Scientist: The target is the DUF6572 domain-containing protein, from Bacteria.
Target sequence: MSLDNTRIIDAVGIEAATGCTVLTITDHWDWEDEHTHLLALQEKLNSYFEFVESGQLAETRPGVSKGRVRINVVSRFPMPSVGRDLISKASDVARQIDIEVTTEHYAGSAPLQ
Starting binder: NKELLDEAYLKLFDRLFKYALKRTAEEQGVNLSDEEINYFMNILREAFIEFSKEGKIKEFIKFAQELIKKFIEAYKKQ

In silico complex, binder last:
């Protein structure tokens, strides 16, 4: 489950429009407990950064080493300002290591059509 | 809650700036020992505490990025 296990990479894919490797964090938690939510989100982000920096991504997908990497956080519930701020600050630093960090809100569980 | 947000930032920044230091050193042909990396990270953690007391996290980020450059320049012997 999304943030219930912060050690799992929820999804890896290629964004056809850009050729970018996209690592998806699914975040299905509401924001009633902002403290726990923020700590879980940062822990999951750190697991994703480790996955990229350790070379595990390249081992899993050998053709990816030359492409750009993007971590996308897909939130079930609208992210509050504290959450958006965490992502913004992570994005500012991650660009120094050529990783983009983005968010999107997706309220449904149905496939995008 | 400032203390909640500061804890999340510190854990995230600790990982990100450690990676940024290592990568910048590699790109510039500088070999840093684990002890030198830890020394840098301790300076960074202490700086974060001071900047966060004033709510200046954005300024901390810029400070940390510049500190990486200066730290690596000191080791380049150019």
């Amino acid at each position: 489950m999304s943030l219930d296990n912060t050690r799992i990479i929820d999804a890896v894919g290629i964004e056809a429009a850009t050729g970018c490797t996209v690592l998806t964090i699914t975040d299905h938690w509401d924001w009633e407990d902002e403290h726990t939510h923020l700590l879980a989100l940062q822990e999951k982000l750190n697991s994703y950064f480790e996955f990229v920096e350790s070379g595990q991504l390249a081992e899993t997908r050998p053709g990816v080493s030359k492409g750009r990497v993007r971590i996308n956080v897909v939130s079930r519930f609208p992210m509050p300002s504290v959450g958006r701020d965490l992502i913004s600050k992570a994005s500012d630093v991650a660009r120094q290591i050529d990783i983009e960090v983005t968010t999107e809100h997706y309220a449904g569980s149905a496939p995008l059509q | 809650n400032k203390e909640l947000l500061d804890e999340a930032y510190l854990k995230l920044f600790d990982r990100l700036f450690k990676y940024a230091l290592k990568r910048t050193a590699e790109e510039q042909g500088v070999n840093l020992s684990d002890e030198e990396i830890n020394y840098f990270m301790n300076i960074l953690r202490e700086a974060f505490i001071e900047f966060s007391k004033e709510g200046k996290i954005k300024e901390f980020i810029k400070f940390a990025q510049e500190l990486i450059k200066k730290f690596i320049e000191a080791y380049k012997k150019q």
Every statement here about binding comes from predicted structures; none of it has been measured. The first variant is Y9W + Q65R. How does it fare?

Colleague: It is predicted to bind far more weakly than the parent sequence, which stays as it is. Y9 is on the binder's helix 1, where it hydrogen-bonds to the target's D85 and lies against L86 and K89. Q65, on helix 3, makes only slight contact with the target's D92, V93 and Q96. With both changes, the model no longer places the binder confidently. Tryptophan is bulkier than tyrosine and lacks its hydroxyl, which may upset the contact with D85, but the pair can't be separated.

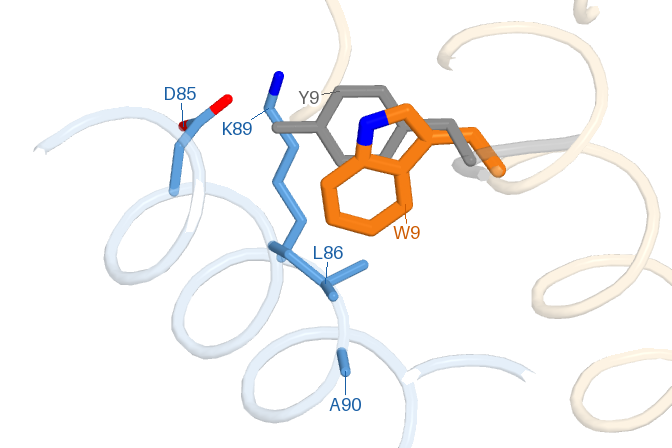
Close-up of Y9W, with the old side chain in gray, the new one in orange and the target's D85, L86, K89 and A90 in blue. These views use one predicted model apiece and draw its polar contacts as dashes; some don't hold up in repeat predictions, and the text doesn't count them.

Scientist: What about A8I + L12Y, both on helix 1?

Colleague: The modelled interface deteriorates badly, so neither change is kept. In the parent sequence, A8 is a small contact against the target's L38, while L12 is buried among the target's Q42, L45, F49, L86 and A90. The variant has no reliable placement on the target. Both new side chains are larger, and tyrosine also brings a polar group to a mostly greasy pocket, so crowding is a plausible cause. Which change does the harm is unknown.

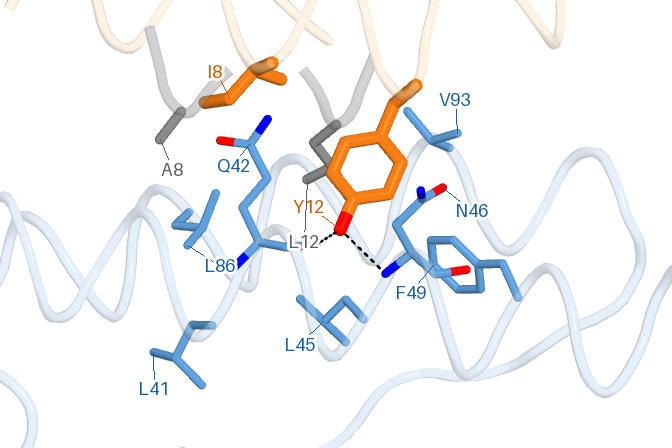
Close-up of L12Y and A8I near the target's L41, Q42, L45, N46, F49, L86 and V93.

Scientist: Now a single change on helix 3, K58R. K58 only grazes the target's K89. Does arginine do more there?

Colleague: It is a poorer predicted binder, by a clear margin but not a collapse. The contacts alone would suggest the opposite: R58 forms salt bridges with the target's D85 and D92, hydrogen-bonds to S88 and rests on K89. So the contacts don't explain the result. One possibility is that R58 competes for D85, which Y9 already uses. The parent sequence keeps K58.

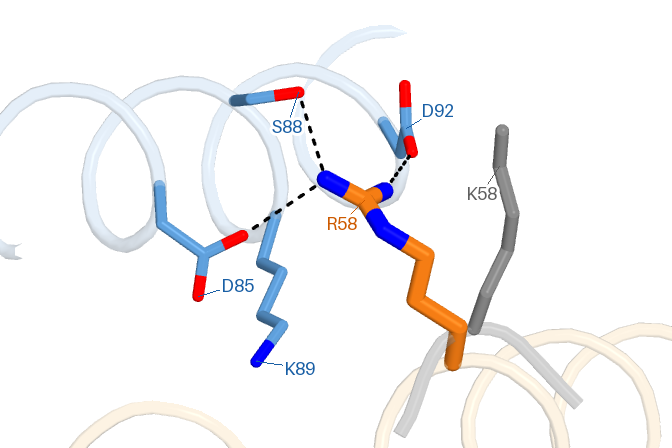
Close-up of K58R with the target's D85, S88, K89 and D92.

Scientist: Next is L4A + I68E. L4 is near the start of helix 1 and I68 is on helix 3.

Colleague: This variant is predicted to impair binding severely, and the parent sequence is unchanged. L4 covers the target's H35, and I68 has a marginal contact with Q96. Once both are replaced, no trustworthy complex is predicted. Alanine offers less surface to H35, and glutamate puts a charge where there was a greasy side chain. Either could matter, and the pair doesn't say which.

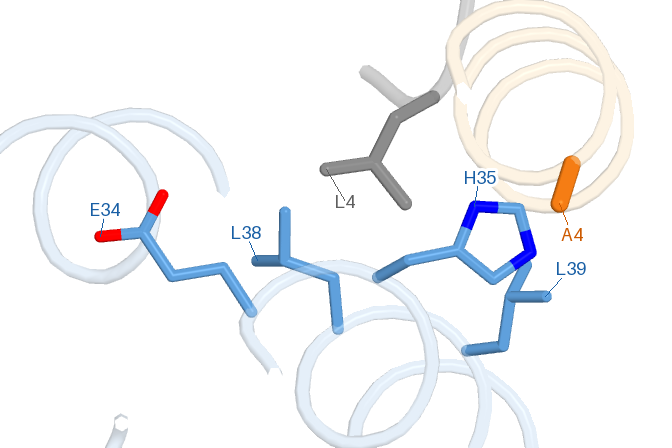
Close-up of L4A, laid onto the earlier design's pose, with the target's E34, H35, L38 and L39.

Scientist: F13Y adds only a hydroxyl to a helix 1 phenylalanine. What happens?

Colleague: Affinity is expected to drop sharply, so F13 stays. In the parent sequence, F13 sits against the target's K89 and V93. With tyrosine, the model loses confidence in how the binder docks. Since this is a lone change, the loss belongs to it. The likely reason is that the added polar group is unwelcome beside V93.

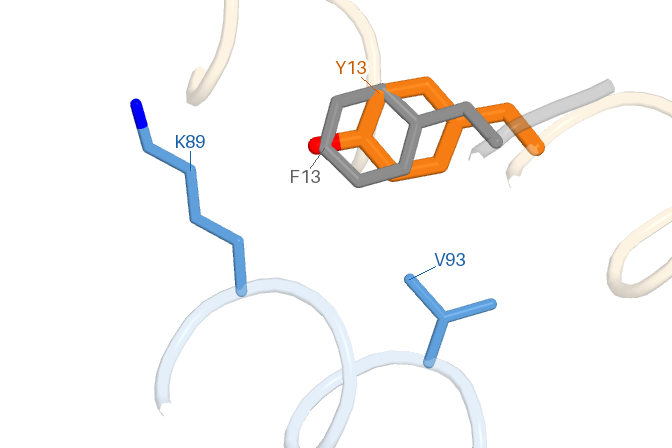
Close-up of F13Y with the target's K89 and V93.

Scientist: Then A8K + Y19Q, again on helix 1?

Colleague: It is a much poorer predicted binder, and both changes are dropped. A8 touches the target's L38. Y19, further along the helix, spreads over F49, E50, E53 and I97. Neither new side chain can be placed with confidence. Lysine brings a charge next to a leucine, and glutamine gives up an aromatic ring that covers F49 and I97, so both swaps are suspect. Their shares can't be divided.

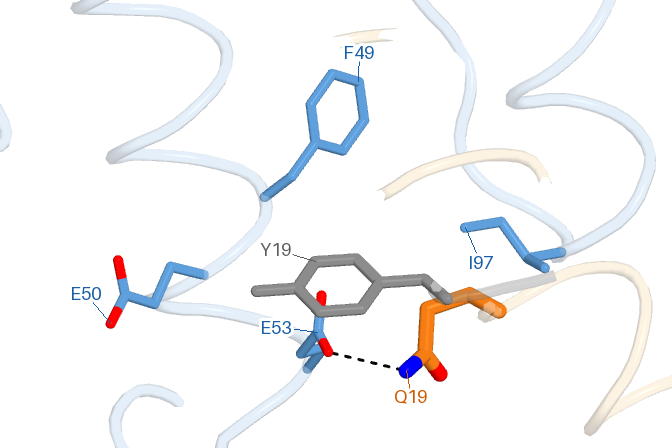
Close-up of Y19Q with the target's F49, E50, E53 and I97.

Scientist: And I61R + Q65N on helix 3?

Colleague: The modelled interface falls apart, leaving the parent sequence in place. I61 is helix 3's greasy contact with the target's K89 and V93, while Q65 lies at the edge, near D92, V93 and Q96. The variant gives no dependable pose. Arginine's positive charge would replace a greasy side chain close to the positively charged K89, a reasonable suspect, though Q65N changes at the same time.

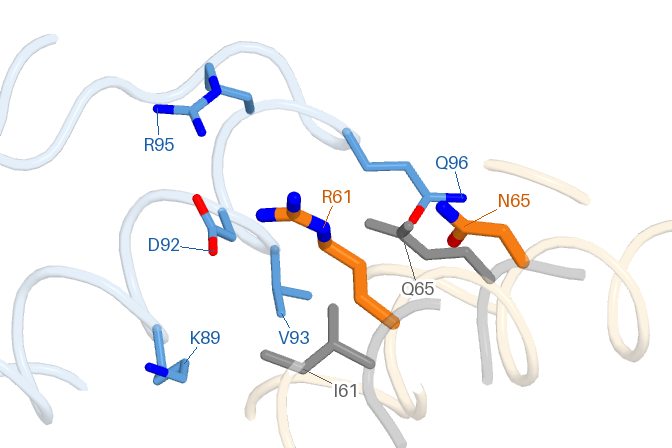
Close-up of I61R and Q65N, laid onto the earlier design's pose, with the target's K89, D92, V93, R95 and Q96.

Scientist: Y19R comes alone. The target has two glutamates nearby, E50 and E53. How does arginine do?

Colleague: It is predicted to bind more weakly, a plain loss rather than a drastic one. R19 reaches the same four target residues as Y19 did: F49, E50, E53 and I97. No salt bridge to either glutamate appears in the model. The list of contacts therefore doesn't account for the drop; perhaps a charged side chain is simply a worse partner for F49 and I97. Y19 remains.

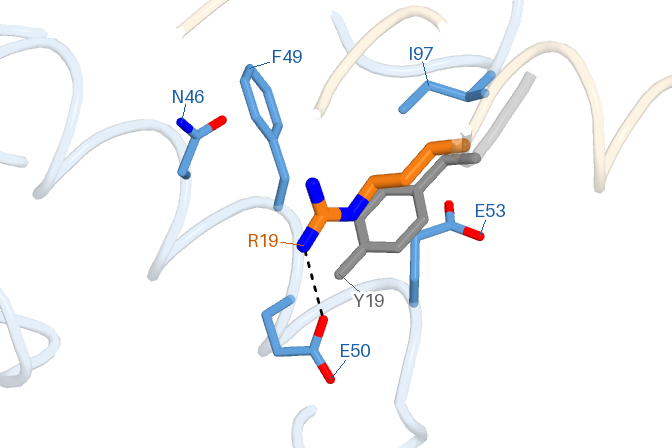
Close-up of Y19R with the target's N46, F49, E50, E53 and I97.

Scientist: Back to the first half of helix 1, with L4F + Y9N?

Colleague: Binding is predicted to suffer heavily, and the parent sequence carries on. L4 rests on the target's H35; Y9 bonds to D85 and covers L86 and K89. After the changes, the predicted pose can't be relied on. Asparagine is much smaller than tyrosine and has no ring to cover L86, which may be part of the problem. The effect of L4F can't be told apart from it.

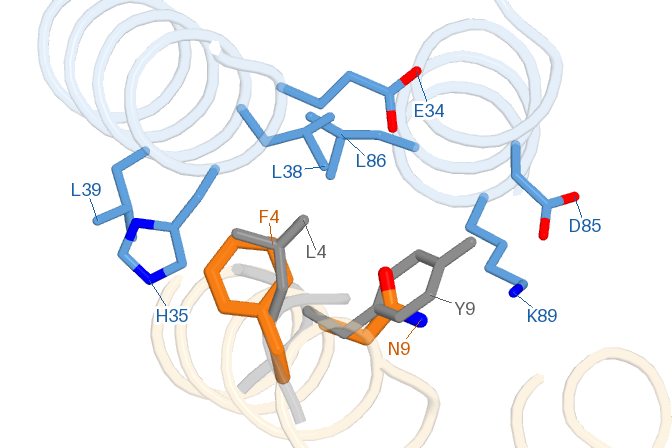
Close-up of Y9N and L4F with the target's E34, H35, L38, L39, D85, L86 and K89.

Scientist: Y9F + L12F keeps both positions greasy. Is that enough?

Colleague: No, the variant is expected to lose a great deal of affinity. Phenylalanine at 9 has no hydroxyl, so the hydrogen bond to the target's D85 can't form. At 12, a ring replaces the leucine that sits among Q42, L45, F49, L86 and A90. The model finds no firm placement for the result. The lost bond and a poor fit at 12 are both possible causes, and Y9 and L12 are retained.

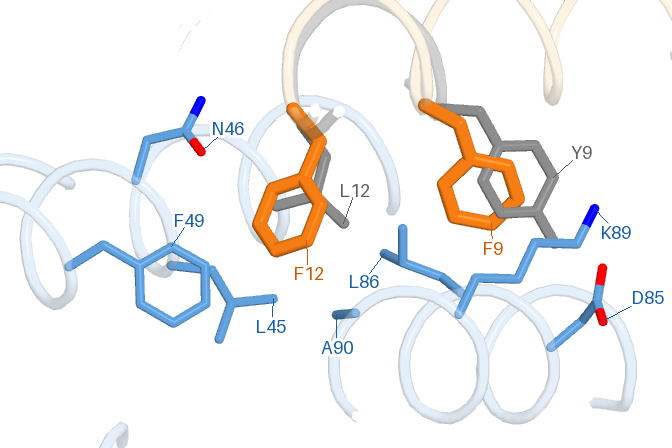
Close-up of L12F and Y9F with the target's L45, N46, F49, D85, L86, K89 and A90.

Scientist: The same two positions again, this time Y9H + L12T?

Colleague: The modelled interface again deteriorates greatly, and neither change is adopted. Histidine is a smaller, more polar ring than the tyrosine facing the target's D85, L86 and K89. Threonine is smaller and more polar than the leucine facing L45, F49 and L86. The binder's position on the target becomes uncertain. Reduced greasy cover is a fair inference, but not one that can be pinned to either position.

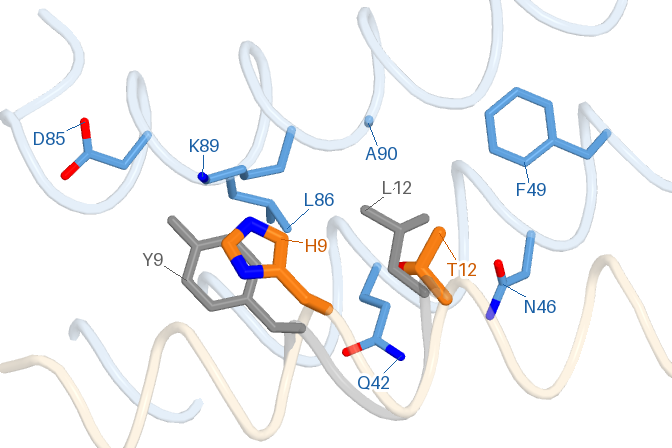
Close-up of L12T and Y9H with the target's Q42, N46, F49, D85, L86, K89 and A90.

Scientist: I68V is a mild change on helix 3, at a residue that only brushes the target's Q96. What does it do?

Colleague: It is predicted to impair binding strongly, and I68 stays. The confident pose disappears even though valine is also greasy and only slightly smaller. So marginal a contact with Q96 doesn't explain such a large effect. I68 may matter more to the binder's own packing, but the contacts can't show that.

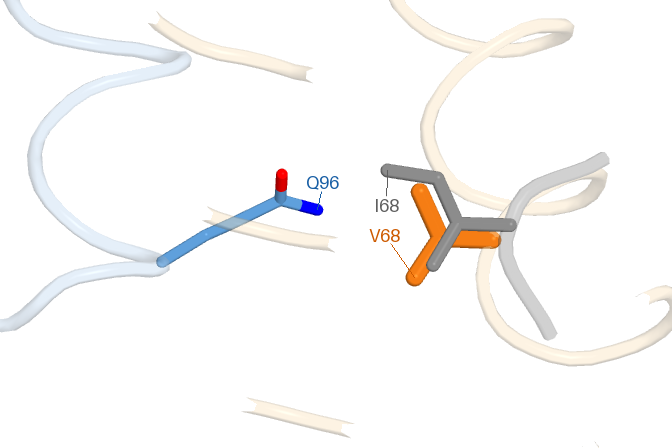
Close-up of I68V with the target's Q96.

Scientist: L12E now tests position 12 by itself. What is the result?

Colleague: It is a far poorer predicted binder, and this time L12 alone is responsible. The leucine's neighbors on the target include L45, F49, L86 and A90, all greasy. With glutamate there, the model can't settle on a pose. The probable reason is that a negative charge is costly to bury among such side chains. The parent sequence keeps its leucine.

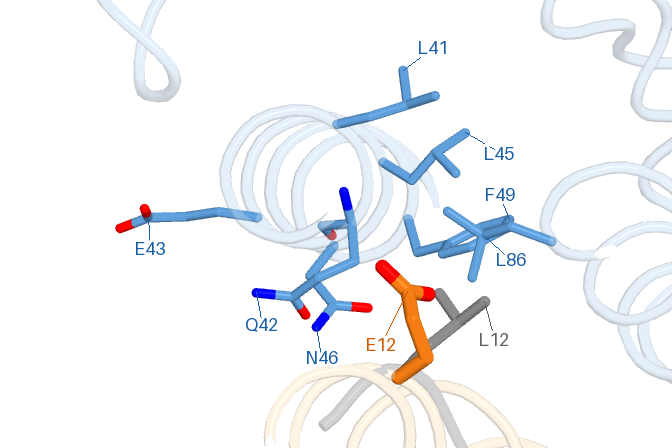
Close-up of L12E, laid onto the earlier design's pose, with the target's L41, Q42, E43, L45, N46, F49 and L86.

Scientist: R15K swaps one positive charge for another on helix 1. Does it matter?

Colleague: It is predicted to improve binding by a large margin, so K15 joins the parent sequence. R15 rests on the target's N46 and forms a salt bridge with E50, and K15 does the same. Keeping the positive charge fits the acidic neighbor, but the matching contacts don't explain why lysine ranks so much higher.

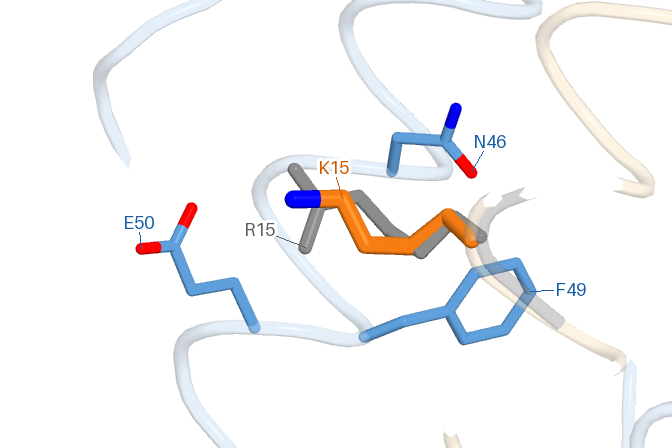
Close-up of R15K with the target's N46, F49 and E50.

Scientist: With K15 in place, how about L4Q + A8V?

Colleague: This variant is predicted to bind more tightly, a clear gain, and both changes are carried forward. Q4 still lies against the target's H35. V8 reaches well beyond the L38 contact that A8 had, adding L39, Q42 and L86. Some contacts are given up nearby: E7 with L39, Y9's packing against D85, and L12 with L86. The wider greasy contact at 8 is a likely contributor, though Q4 arrives with it and may share the credit.

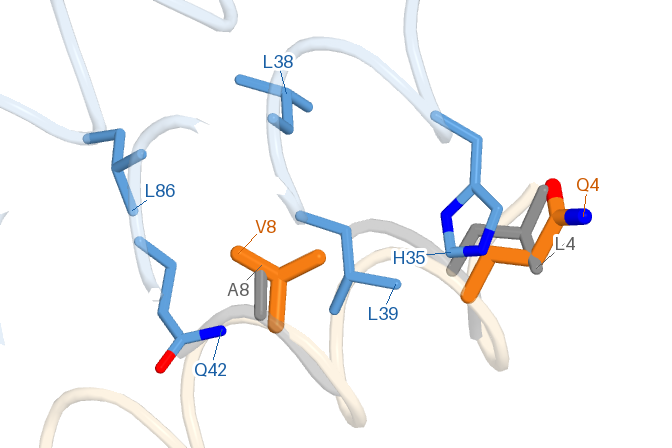
Close-up of A8V and L4Q with the target's H35, L38, L39, Q42 and L86.

Scientist: Next, F13Y + K15E, made on that new parent sequence?

Colleague: Affinity is expected to fall steeply, and both changes are rejected. F13 covers the target's K89 and V93, while K15 pairs with E50 and touches N46. The variant yields no convincing complex. Glutamate at 15 would set a negative charge facing E50, where repulsion is likely. F13Y also did badly alone in the starting design, so the damage can't be put down to K15E by itself.

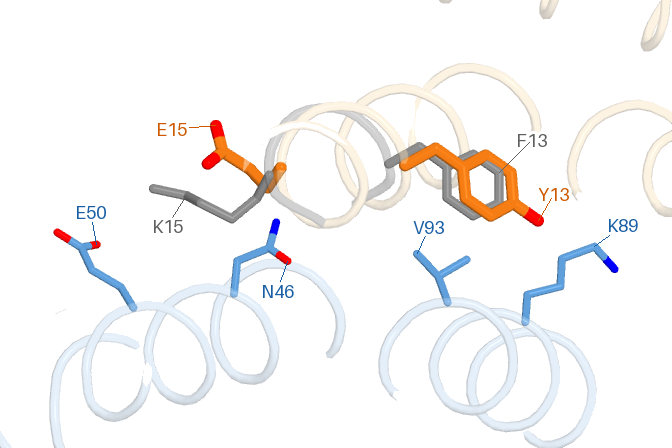
Close-up of F13Y and K15E with the target's N46, E50, K89 and V93.

Scientist: And Y19L + A20V, side by side on helix 1?

Colleague: It is a better predicted binder by a clear step, and L19 and V20 enter the parent sequence. L19 keeps the contacts with the target's F49, E53 and I97 but gives up E50. V20 still rests on Q96, as A20 did, and the binder's Q65 now packs on Q96 too. A greasy side chain suits F49 and I97, which may help, but the two changes can't be credited separately.

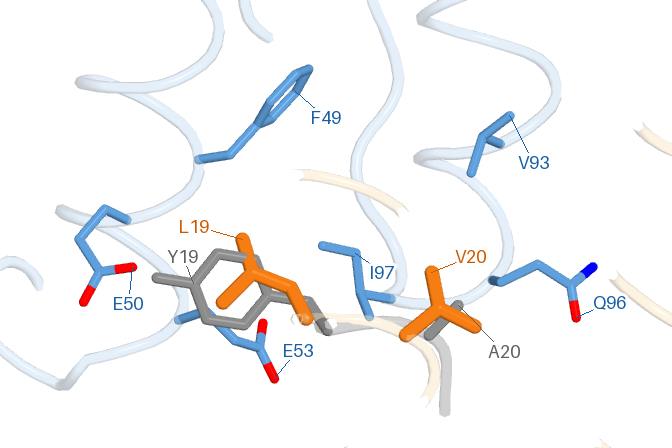
Close-up of Y19L and A20V with the target's F49, E50, E53, V93, Q96 and I97.

Scientist: Where does that leave the design?

Colleague: That variant is the overall best, and it is predicted to bind far better than the starting design. It carries five changes: L4Q, A8V, R15K, Y19L and A20V.
Final binder: NKEQLDEVYLKLFDKLFKLVLKRTAEEQGVNLSDEEINYFMNILREAFIEFSKEGKIKEFIKFAQELIKKFIEAYKKQ

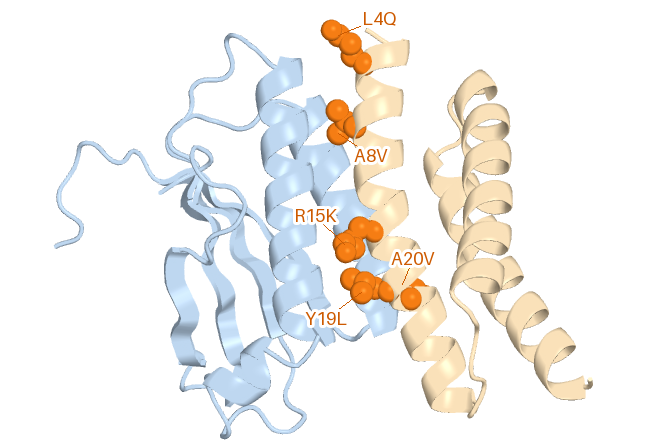
The whole final complex, with the target in pale blue, the binder in pale orange and the side chains that differ from the start as orange spheres.

Scientist: What does this target want from a binder?

Colleague: The predictions favor a mostly greasy face on helix 1, with polar or charged residues at chosen points. L12 is central, beside the target's Q42 and A90 in the final model. Glutamate fails there alone, and tyrosine, phenylalanine and threonine all fail in pairs, so leucine is the safe choice. F13 should stay phenylalanine against V93, since even one added hydroxyl is costly. L16 and F17, never varied, add greasy contact with V93, and L16 also reaches F49 and A90.

Position 8 appears to suit valine, which spans L38, L39, Q42 and L86. Isoleucine and lysine appear only in losing pairs, so the limit on size or charge there is tentative. Position 19 favors a greasy side chain against F49 and I97: arginine alone is worse, while leucine gains together with V20. Tyrosine at 9 is best kept for its bond to D85 and its cover over L86 and K89, though each replacement came with a second change.

Charge belongs where the target offers its opposite. Position 15, near E50, favors lysine over arginine, and glutamate there looks risky. R23, also untested, forms salt bridges with E53 and D98. At position 4, glutamine is acceptable against H35 in a winning pair.

On helix 3, I57 and I61 supply greasy contact around K89, and I61 also meets V93. Arginine at 61 fails in a pair. K58 and I68 are best left alone: arginine at 58 is worse despite its added contacts, and even valine at 68 is costly. Those two are a caution that a residue's visible contacts don't always foretell how a change will rank.